Target, a GNAT family N-acetyltransferase from Enterobacteriaceae: MDAEHLFFIYTKERCVGIGAIKRPGAGYKLGSFEKAGVSEQEKYDFELGWVYVNEKMRGLQLGSKLMESICHYISENLSDKGCFATVRQINTRMQHLFVKYNFSKIGHSYKSGRGDYFLDLYVKA

Starting design, a 67-residue minibinder: EIRFSPYFRDGKEVSDMSLKELIKELKELIKDIKENGNDYVEDVDQAVKVLDKLIEELKEEDELKKQ

The two are predicted to dock like this:
Amino acid sequence: MDAEHLFFIYTKERCVGIGAIKRPGAGYKLGSFEKAGVSEQEKYDFELGWVYVNEKMRGLQLGSKLMESICHYISENLSDKGCFATVRQINTRMQHLFVKYNFSKIGHSYKSGRGDYFLDLYVKA
Amino acid sequence: EIRFSPYFRDGKEVSDMSLKELIKELKELIKDIKENGNDYVEDVDQAVKVLDKLIEELKEEDELKKQ
């Protein structure tokens, strides 16, 4: 899977964070939705992921600013397409951030196919 | 000062920085994600692979500018 769009957040010319809009493979998308117990995968064409901000810079609301920029891009360029995200179950900060930007959790938590952790599925129409 | 620089696979601008400076910053970001991202990024290995590929593409572009 290759990223469709990458977003970087800088402070004083230092790159301190990243986010991505990804073009998921159909099998991956179907599998993720099936594991979560939902069959709505055809409503969502793009995946938002890899949202990360440097630990030293957390507390400056950079995650919110990054998400705002990404969501603005989606609104301007991908407005007729839905977006989904998978978020680690333990990452409560990221789950709160997705809810803040009008994503909704659907289905149930499921074990990742890529490692020993659980995921929650979030969607935004 | 906080900047946002979208990057597209079709080679759109990543930042105002020189290619060498951008490559340096991406390497530092990769190091940070590898060290601190495991509990937060949903797939660290995939993110690192894409960033490594981006760095290689930027290195090729930088070499072409020297010619």

The binder initially laid a strand alongside target Phe8, two helices over target Phe8, Ile18, Trp50 and Tyr52, and the loop between those helices near target Arg88 and Asn91. All structures and effects on binding were computed from a structure prediction model's scoring of the interface, and none was measured. Every mutation was in the binder, and each step was compared with the parent, the best design up to that point.

Step 1 changed isoleucine 33 to glycine and lysine 53 to histidine, and was inferior by the score. No reliable pose emerged. Ile33, in helix 1, had rested on target Tyr52, while Lys53, in helix 2, had no consistent partner. Glycine may have cost both packing and helix stability.

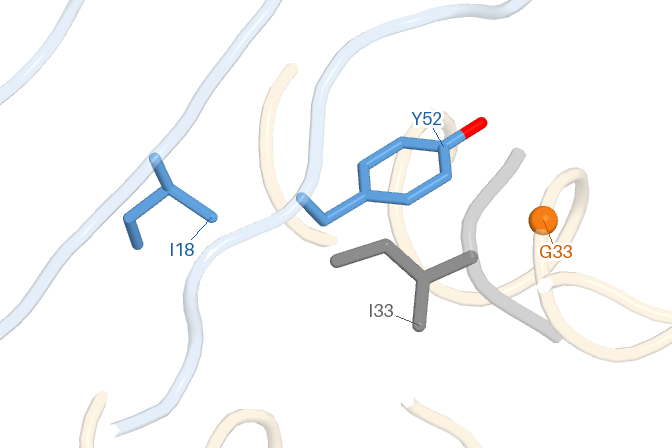
Isoleucine 33 to glycine near target Ile18 and Tyr52, with the old side chain gray, the new one orange and target residues blue. Only one of the repeated predictions is pictured each time, with dashes for its possible hydrogen bonds; a bond that most other predictions lack is treated as absent in the text.

Step 2, glutamate 25 to glutamine with leucine 54 to valine, left the score essentially level. In helix 1, Gln25 kept the contacts with target Arg14 and the Cys15 backbone and added a hydrogen bond to the Glu13 backbone. In helix 2, the shorter Val54 lost target Phe8, perhaps offsetting any gain. The parent was retained.

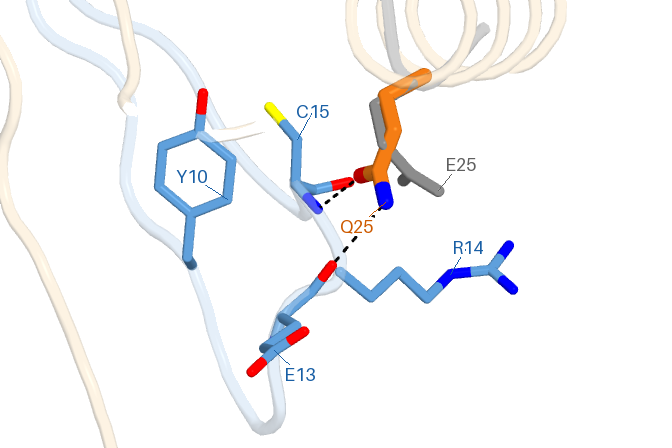
Glutamate 25 to glutamine beside target Glu13, Arg14 and Cys15.

In step 3, valine 41 to glutamate and lysine 53 to phenylalanine were predicted to diminish binding. The model could not place this variant with confidence. Loop residue Val41 had lain against target Trp50 and Tyr52, an aromatic surface probably ill suited to a carboxylate, although the change at 53 may also have mattered.

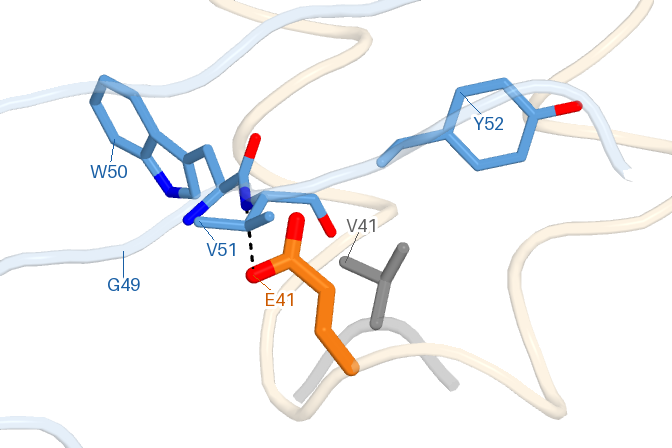
Valine 41 to glutamate near target Trp50 and Tyr52.

Step 4 combined serine 5 to alanine, glutamate 25 to lysine, leucine 29 to phenylalanine and alanine 47 to leucine. It was superior by the score and became the parent. In helix 1, Phe29 traded target Phe8 for a broad patch spanning Cys15 to Ile18 plus Tyr52, and Lys25 hydrogen-bonded to the target Lys12 backbone. Leu47, in helix 2, reached target Ile18 as well as Trp50, while Ala5 preserved strand pairing with target Phe8. Fuller hydrophobic packing was a plausible cause, though no mutation was isolated.

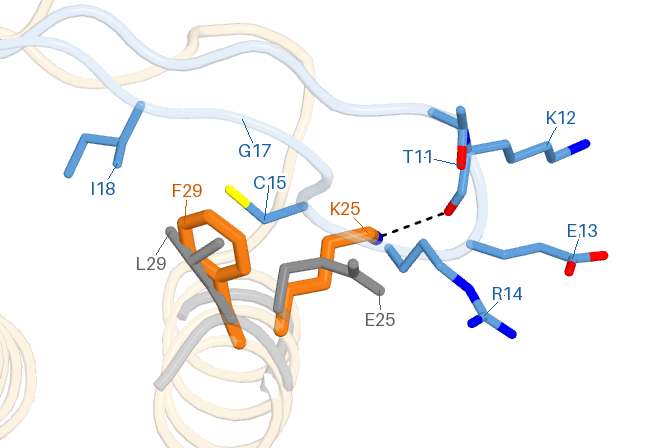
Leucine 29 to phenylalanine and glutamate 25 to lysine, with target Lys12, Arg14, Cys15 and Ile18.

Arginine 3 to glutamine and valine 50 to leucine, in step 5, gave a design inferior by the score. Leu50, in helix 2, added contacts with target Ala3 and Leu6. However, strand residue 3 exchanged its backbone pairing with target Tyr10 for contact with His5, and Ala5 lost its pairing too, suggesting a disrupted strand.

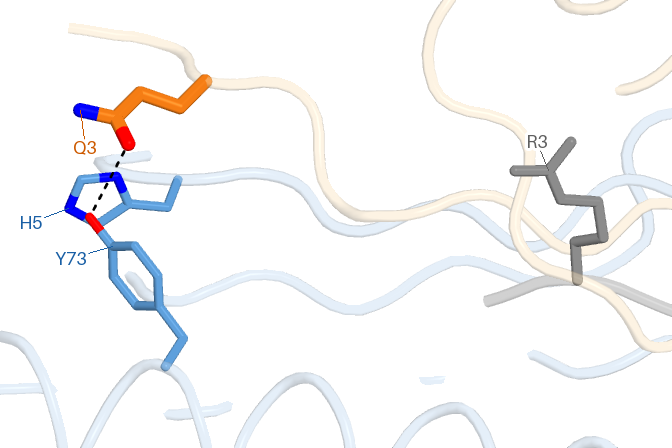
Arginine 3 to glutamine near target His5 and Tyr73, with the old binder laid onto the new pose.

Step 6 introduced methionine 17 to leucine and tyrosine 40 to aspartate, both in loops. The pair was predicted to boost binding and was carried forward. Leu17 stayed on target Tyr10. Tyr40 had hydrogen-bonded to target Arg58 and Arg93, whereas Asp40 formed a salt bridge with Arg93 and a hydrogen bond with Asn91. Negative charge appeared to suit this basic patch.

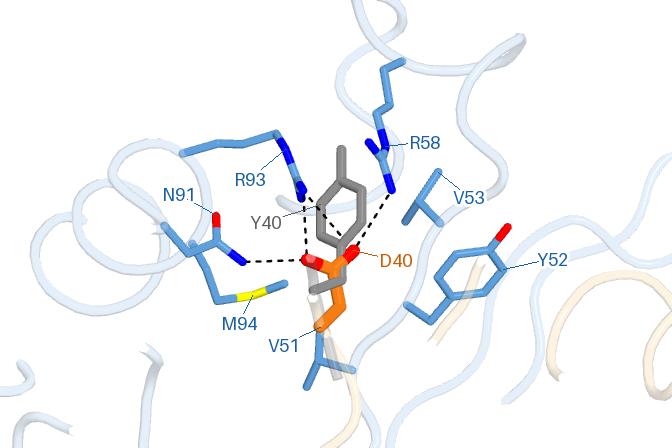
Tyrosine 40 to aspartate among target Arg58, Asn91, Arg93 and Met94.

Step 7 changed phenylalanine 4 to leucine and glycine 37 to alanine, yielding a new parent, superior by the score. Strand residue 4 largely withdrew from target Phe8, but in the loop Ala37 settled against target Tyr52, which glycine had only grazed. Its methyl group may have filled a small gap.

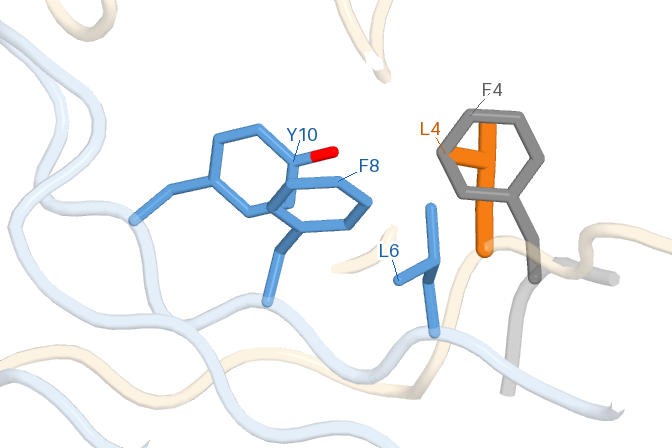
Phenylalanine 4 to leucine near target Leu6, Phe8 and Tyr10.

In step 8, leucine 17 to valine and aspartate 43 to tryptophan were predicted to diminish binding sharply. No dependable pose remained. Leu17 had covered target Tyr10, and loop residue Asp43 had made a salt bridge with target Lys22 and a hydrogen bond with Trp50. A bulky, neutral indole could not supply that salt bridge and may have crowded the site.

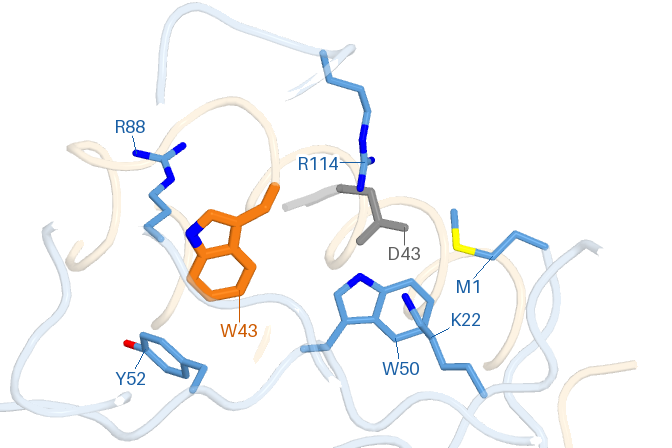
Aspartate 43 to tryptophan near target Lys22 and Trp50.

Step 9, asparagine 38 to valine with valine 41 to serine, was far inferior by the score. The pose was again uncertain. In this loop, the Asn38 backbone had bonded to target Arg88, and Val41 had touched target Trp50. Branched valine may have strained the loop, while serine, like glutamate earlier, offered little nonpolar surface at 41.

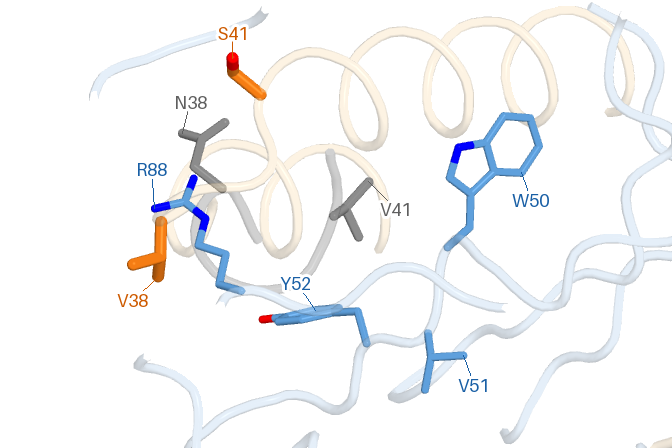
Valine 41 to serine and asparagine 38 to valine near target Trp50, Tyr52 and Arg88, with the variant laid onto the earlier pose.

Isoleucine 2 to methionine and alanine 5 to tyrosine, in step 10, had no appreciable effect on predicted binding. Residue 2, near the terminus, lacked a regular partner in either form, and strand residue 5 merely brushed target Leu6 and Phe7 despite its new ring. The parent stood.

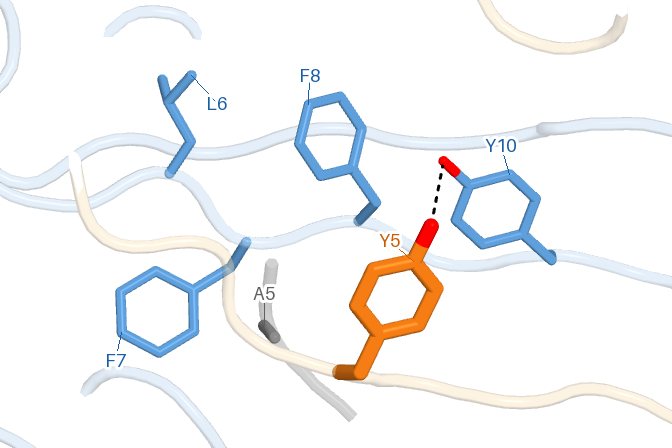
Alanine 5 to tyrosine beside target Leu6, Phe7 and Phe8.

Step 11 returned alanine 37 to glycine and changed asparagine 38 to glutamate, producing a design inferior by the score. Glu38 kept the backbone bond to target Arg88, but binder residues 36 and 37 both slipped from target Tyr52, and binder Asp39 lost its salt bridge to Arg88. This was consistent with Ala37 steadying the loop.

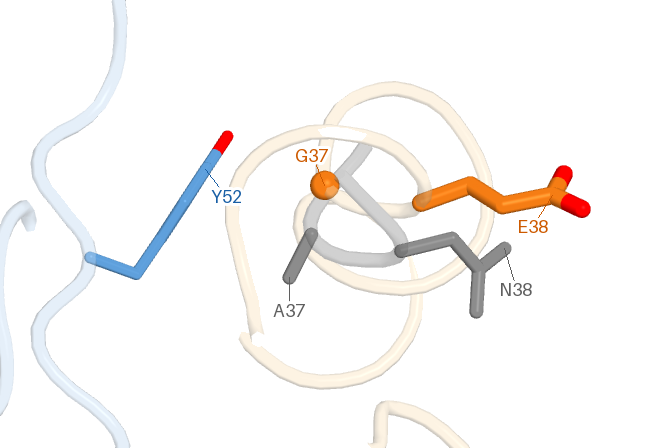
Asparagine 38 to glutamate and alanine 37 to glycine near target Tyr52.

Step 12 comprised phenylalanine 8 to leucine, phenylalanine 29 to leucine, aspartate 40 to leucine and glutamate 42 to aspartate. Together they were predicted to diminish binding greatly. Strand residue 8 had no stable contact before or after. Leu29 regained target Phe8 but gave up Val16, Gly17 and Tyr52, and Leu40 forfeited salt bridges to target Arg58 and Arg93. These losses presumably outweighed a new salt bridge from loop residue Asp42 to target Arg114.

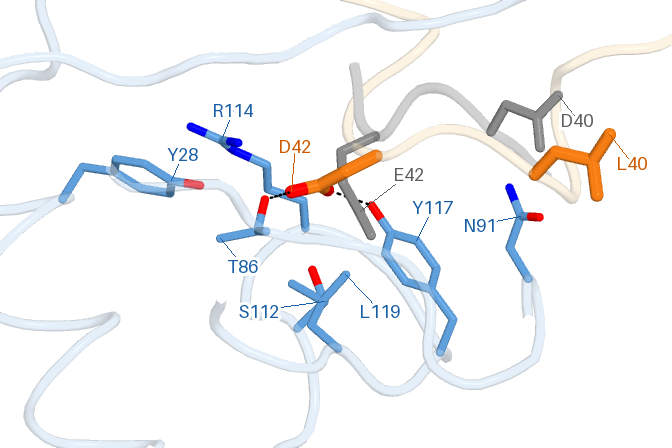
Glutamate 42 to aspartate and aspartate 40 to leucine, with target Asn91, Arg114, Tyr117 and Leu119.

In step 13, glutamate 1 to threonine, arginine 3 to leucine, lysine 25 to leucine and asparagine 36 to glutamate proved inferior by the score. Residues 1 and 3 remained peripheral. Leu25 lay against target Tyr10, Glu13 and Arg14, but lacked the amine that had bonded to the Lys12 and Glu13 backbone. At the end of helix 1, Glu36 hydrogen-bonded to target Tyr52 while binder Asp32 let go of it, so the new bond may only have replaced an old one.

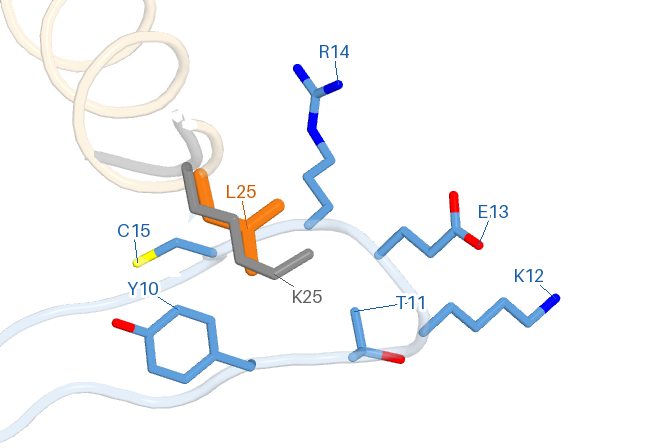
Lysine 25 to leucine beside target Tyr10, Lys12, Glu13 and Arg14.

Proline 6 to threonine and aspartate 39 to tyrosine, in step 14, were predicted to boost binding, and both were kept. Strand residue 6 stayed marginal to the interface. In the loop, Tyr39 surrendered the salt bridge to target Arg88 but packed across Arg88, Ile90 and Asn91 and hydrogen-bonded to the Ile90 backbone. Surface coverage may have counted for more than charge there.

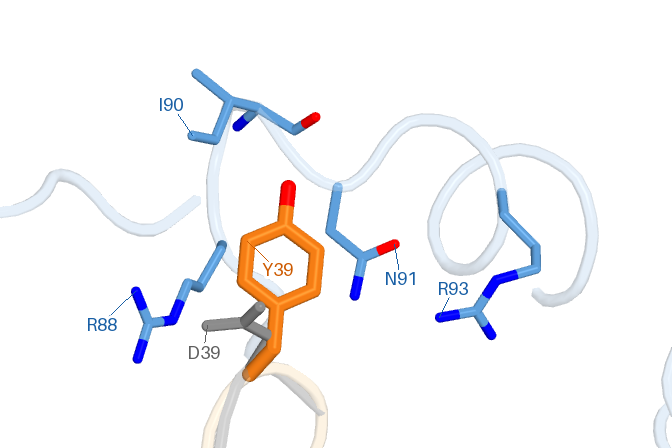
Aspartate 39 to tyrosine against target Arg88, Ile90 and Asn91.

Step 15 changed glutamate 1 to alanine and phenylalanine 29 to tyrosine, and was markedly inferior by the score. No credible pose was found. Terminal Glu1 had only skimmed target Ala3, whereas Phe29 had fitted against target Cys15 to Ile18 and Tyr52. An added hydroxyl probably clashed there or was buried without a partner.

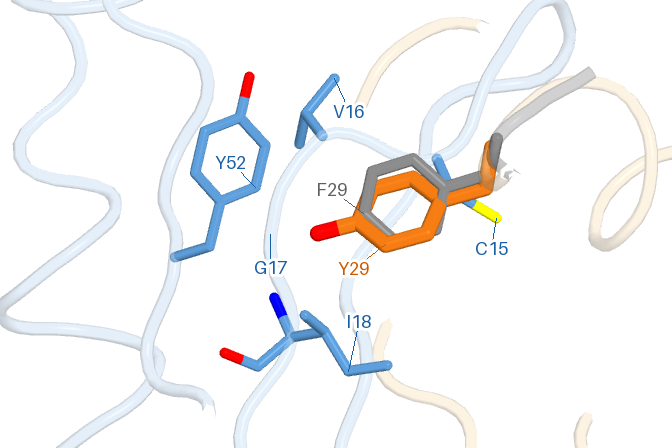
Phenylalanine 29 to tyrosine near target Cys15 to Ile18 and Tyr52.

Step 16, phenylalanine 8 to glycine with glutamate 13 to phenylalanine, was superior by the score and became the parent. Binder residue 8 left target Tyr10 for the vicinity of Glu4 and His5. In the second strand, previously unengaged residue 13 now met target Phe8, and binder Ile2 and Leu4 reached target Ile9 and Ser69, respectively. Relocating the aromatic ring may have let the strands reseat.

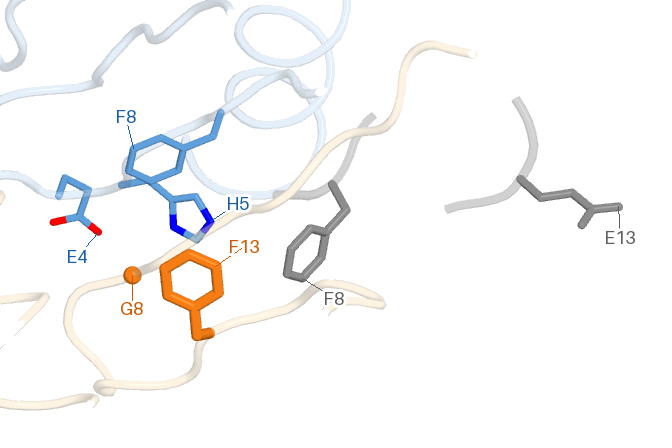
Phenylalanine 8 to glycine and glutamate 13 to phenylalanine near target Glu4, His5 and Phe8, with the old binder laid onto the new pose.

In step 17, phenylalanine 13 to leucine and isoleucine 33 to glutamate were predicted to diminish binding substantially. The pose shifted, Leu13 lost target Phe8, and Glu33 moved off target Tyr52 toward Val53, Asn54 and Glu55. As with glycine at 33, removing nonpolar cover from Tyr52 may have unseated helix 1.

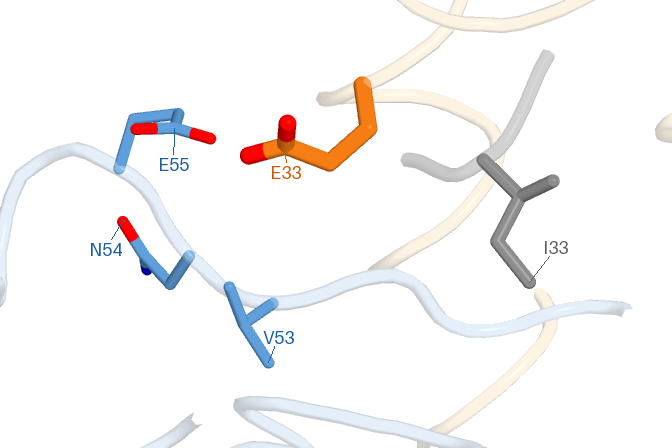
Isoleucine 33 to glutamate near target Val53, Asn54 and Glu55, with the old binder laid onto the new pose.

The best design came from step 16 and carried the mutations of steps 4, 6, 7, 14 and 16. It was far superior to the start by the score, with a confidently predicted interface.

Final design: EIRLATYGRDGKFVSDLSLKELIKKLKEFIKDIKENANYDVEDVDQLVKVLDKLIEELKEEDELKKQ

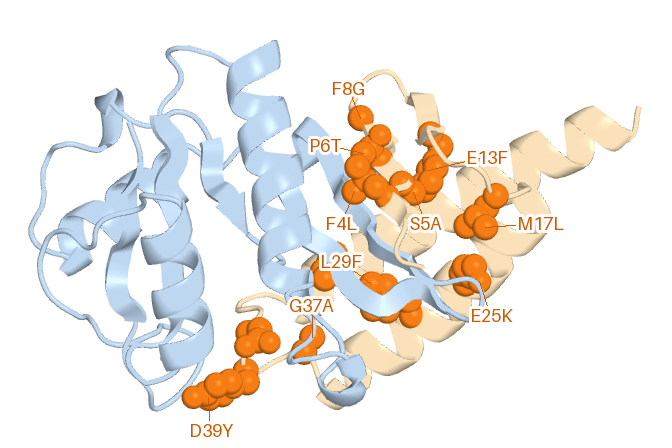
The final complex, with the target pale blue, the binder pale orange and side chains that differ from the start as orange spheres.

Although mutations were always tested in groups, the predictions favored a nonpolar center: binder Phe29 on target Cys15 to Ile18, Ile33 and Ala37 on target Tyr52, Val41 and Leu47 on target Trp50, and Phe13 on target Phe8. At the edges, they favored a binder strand paired with the target backbone from Glu4 to Tyr10, a hydrogen-bond donor such as Lys25 facing the target Lys12 backbone, and aromatic Tyr39 over target Arg88 and Ile90. Acidic side chains were preferred at binder position 40, facing target Arg58 and Arg93, and at 43, facing target Lys22. They disfavored designs with a hydroxyl on the ring at 29, glycine or glutamate at 33, polar residues at 41, or hydrophobic replacements for Asp40 and Asp43.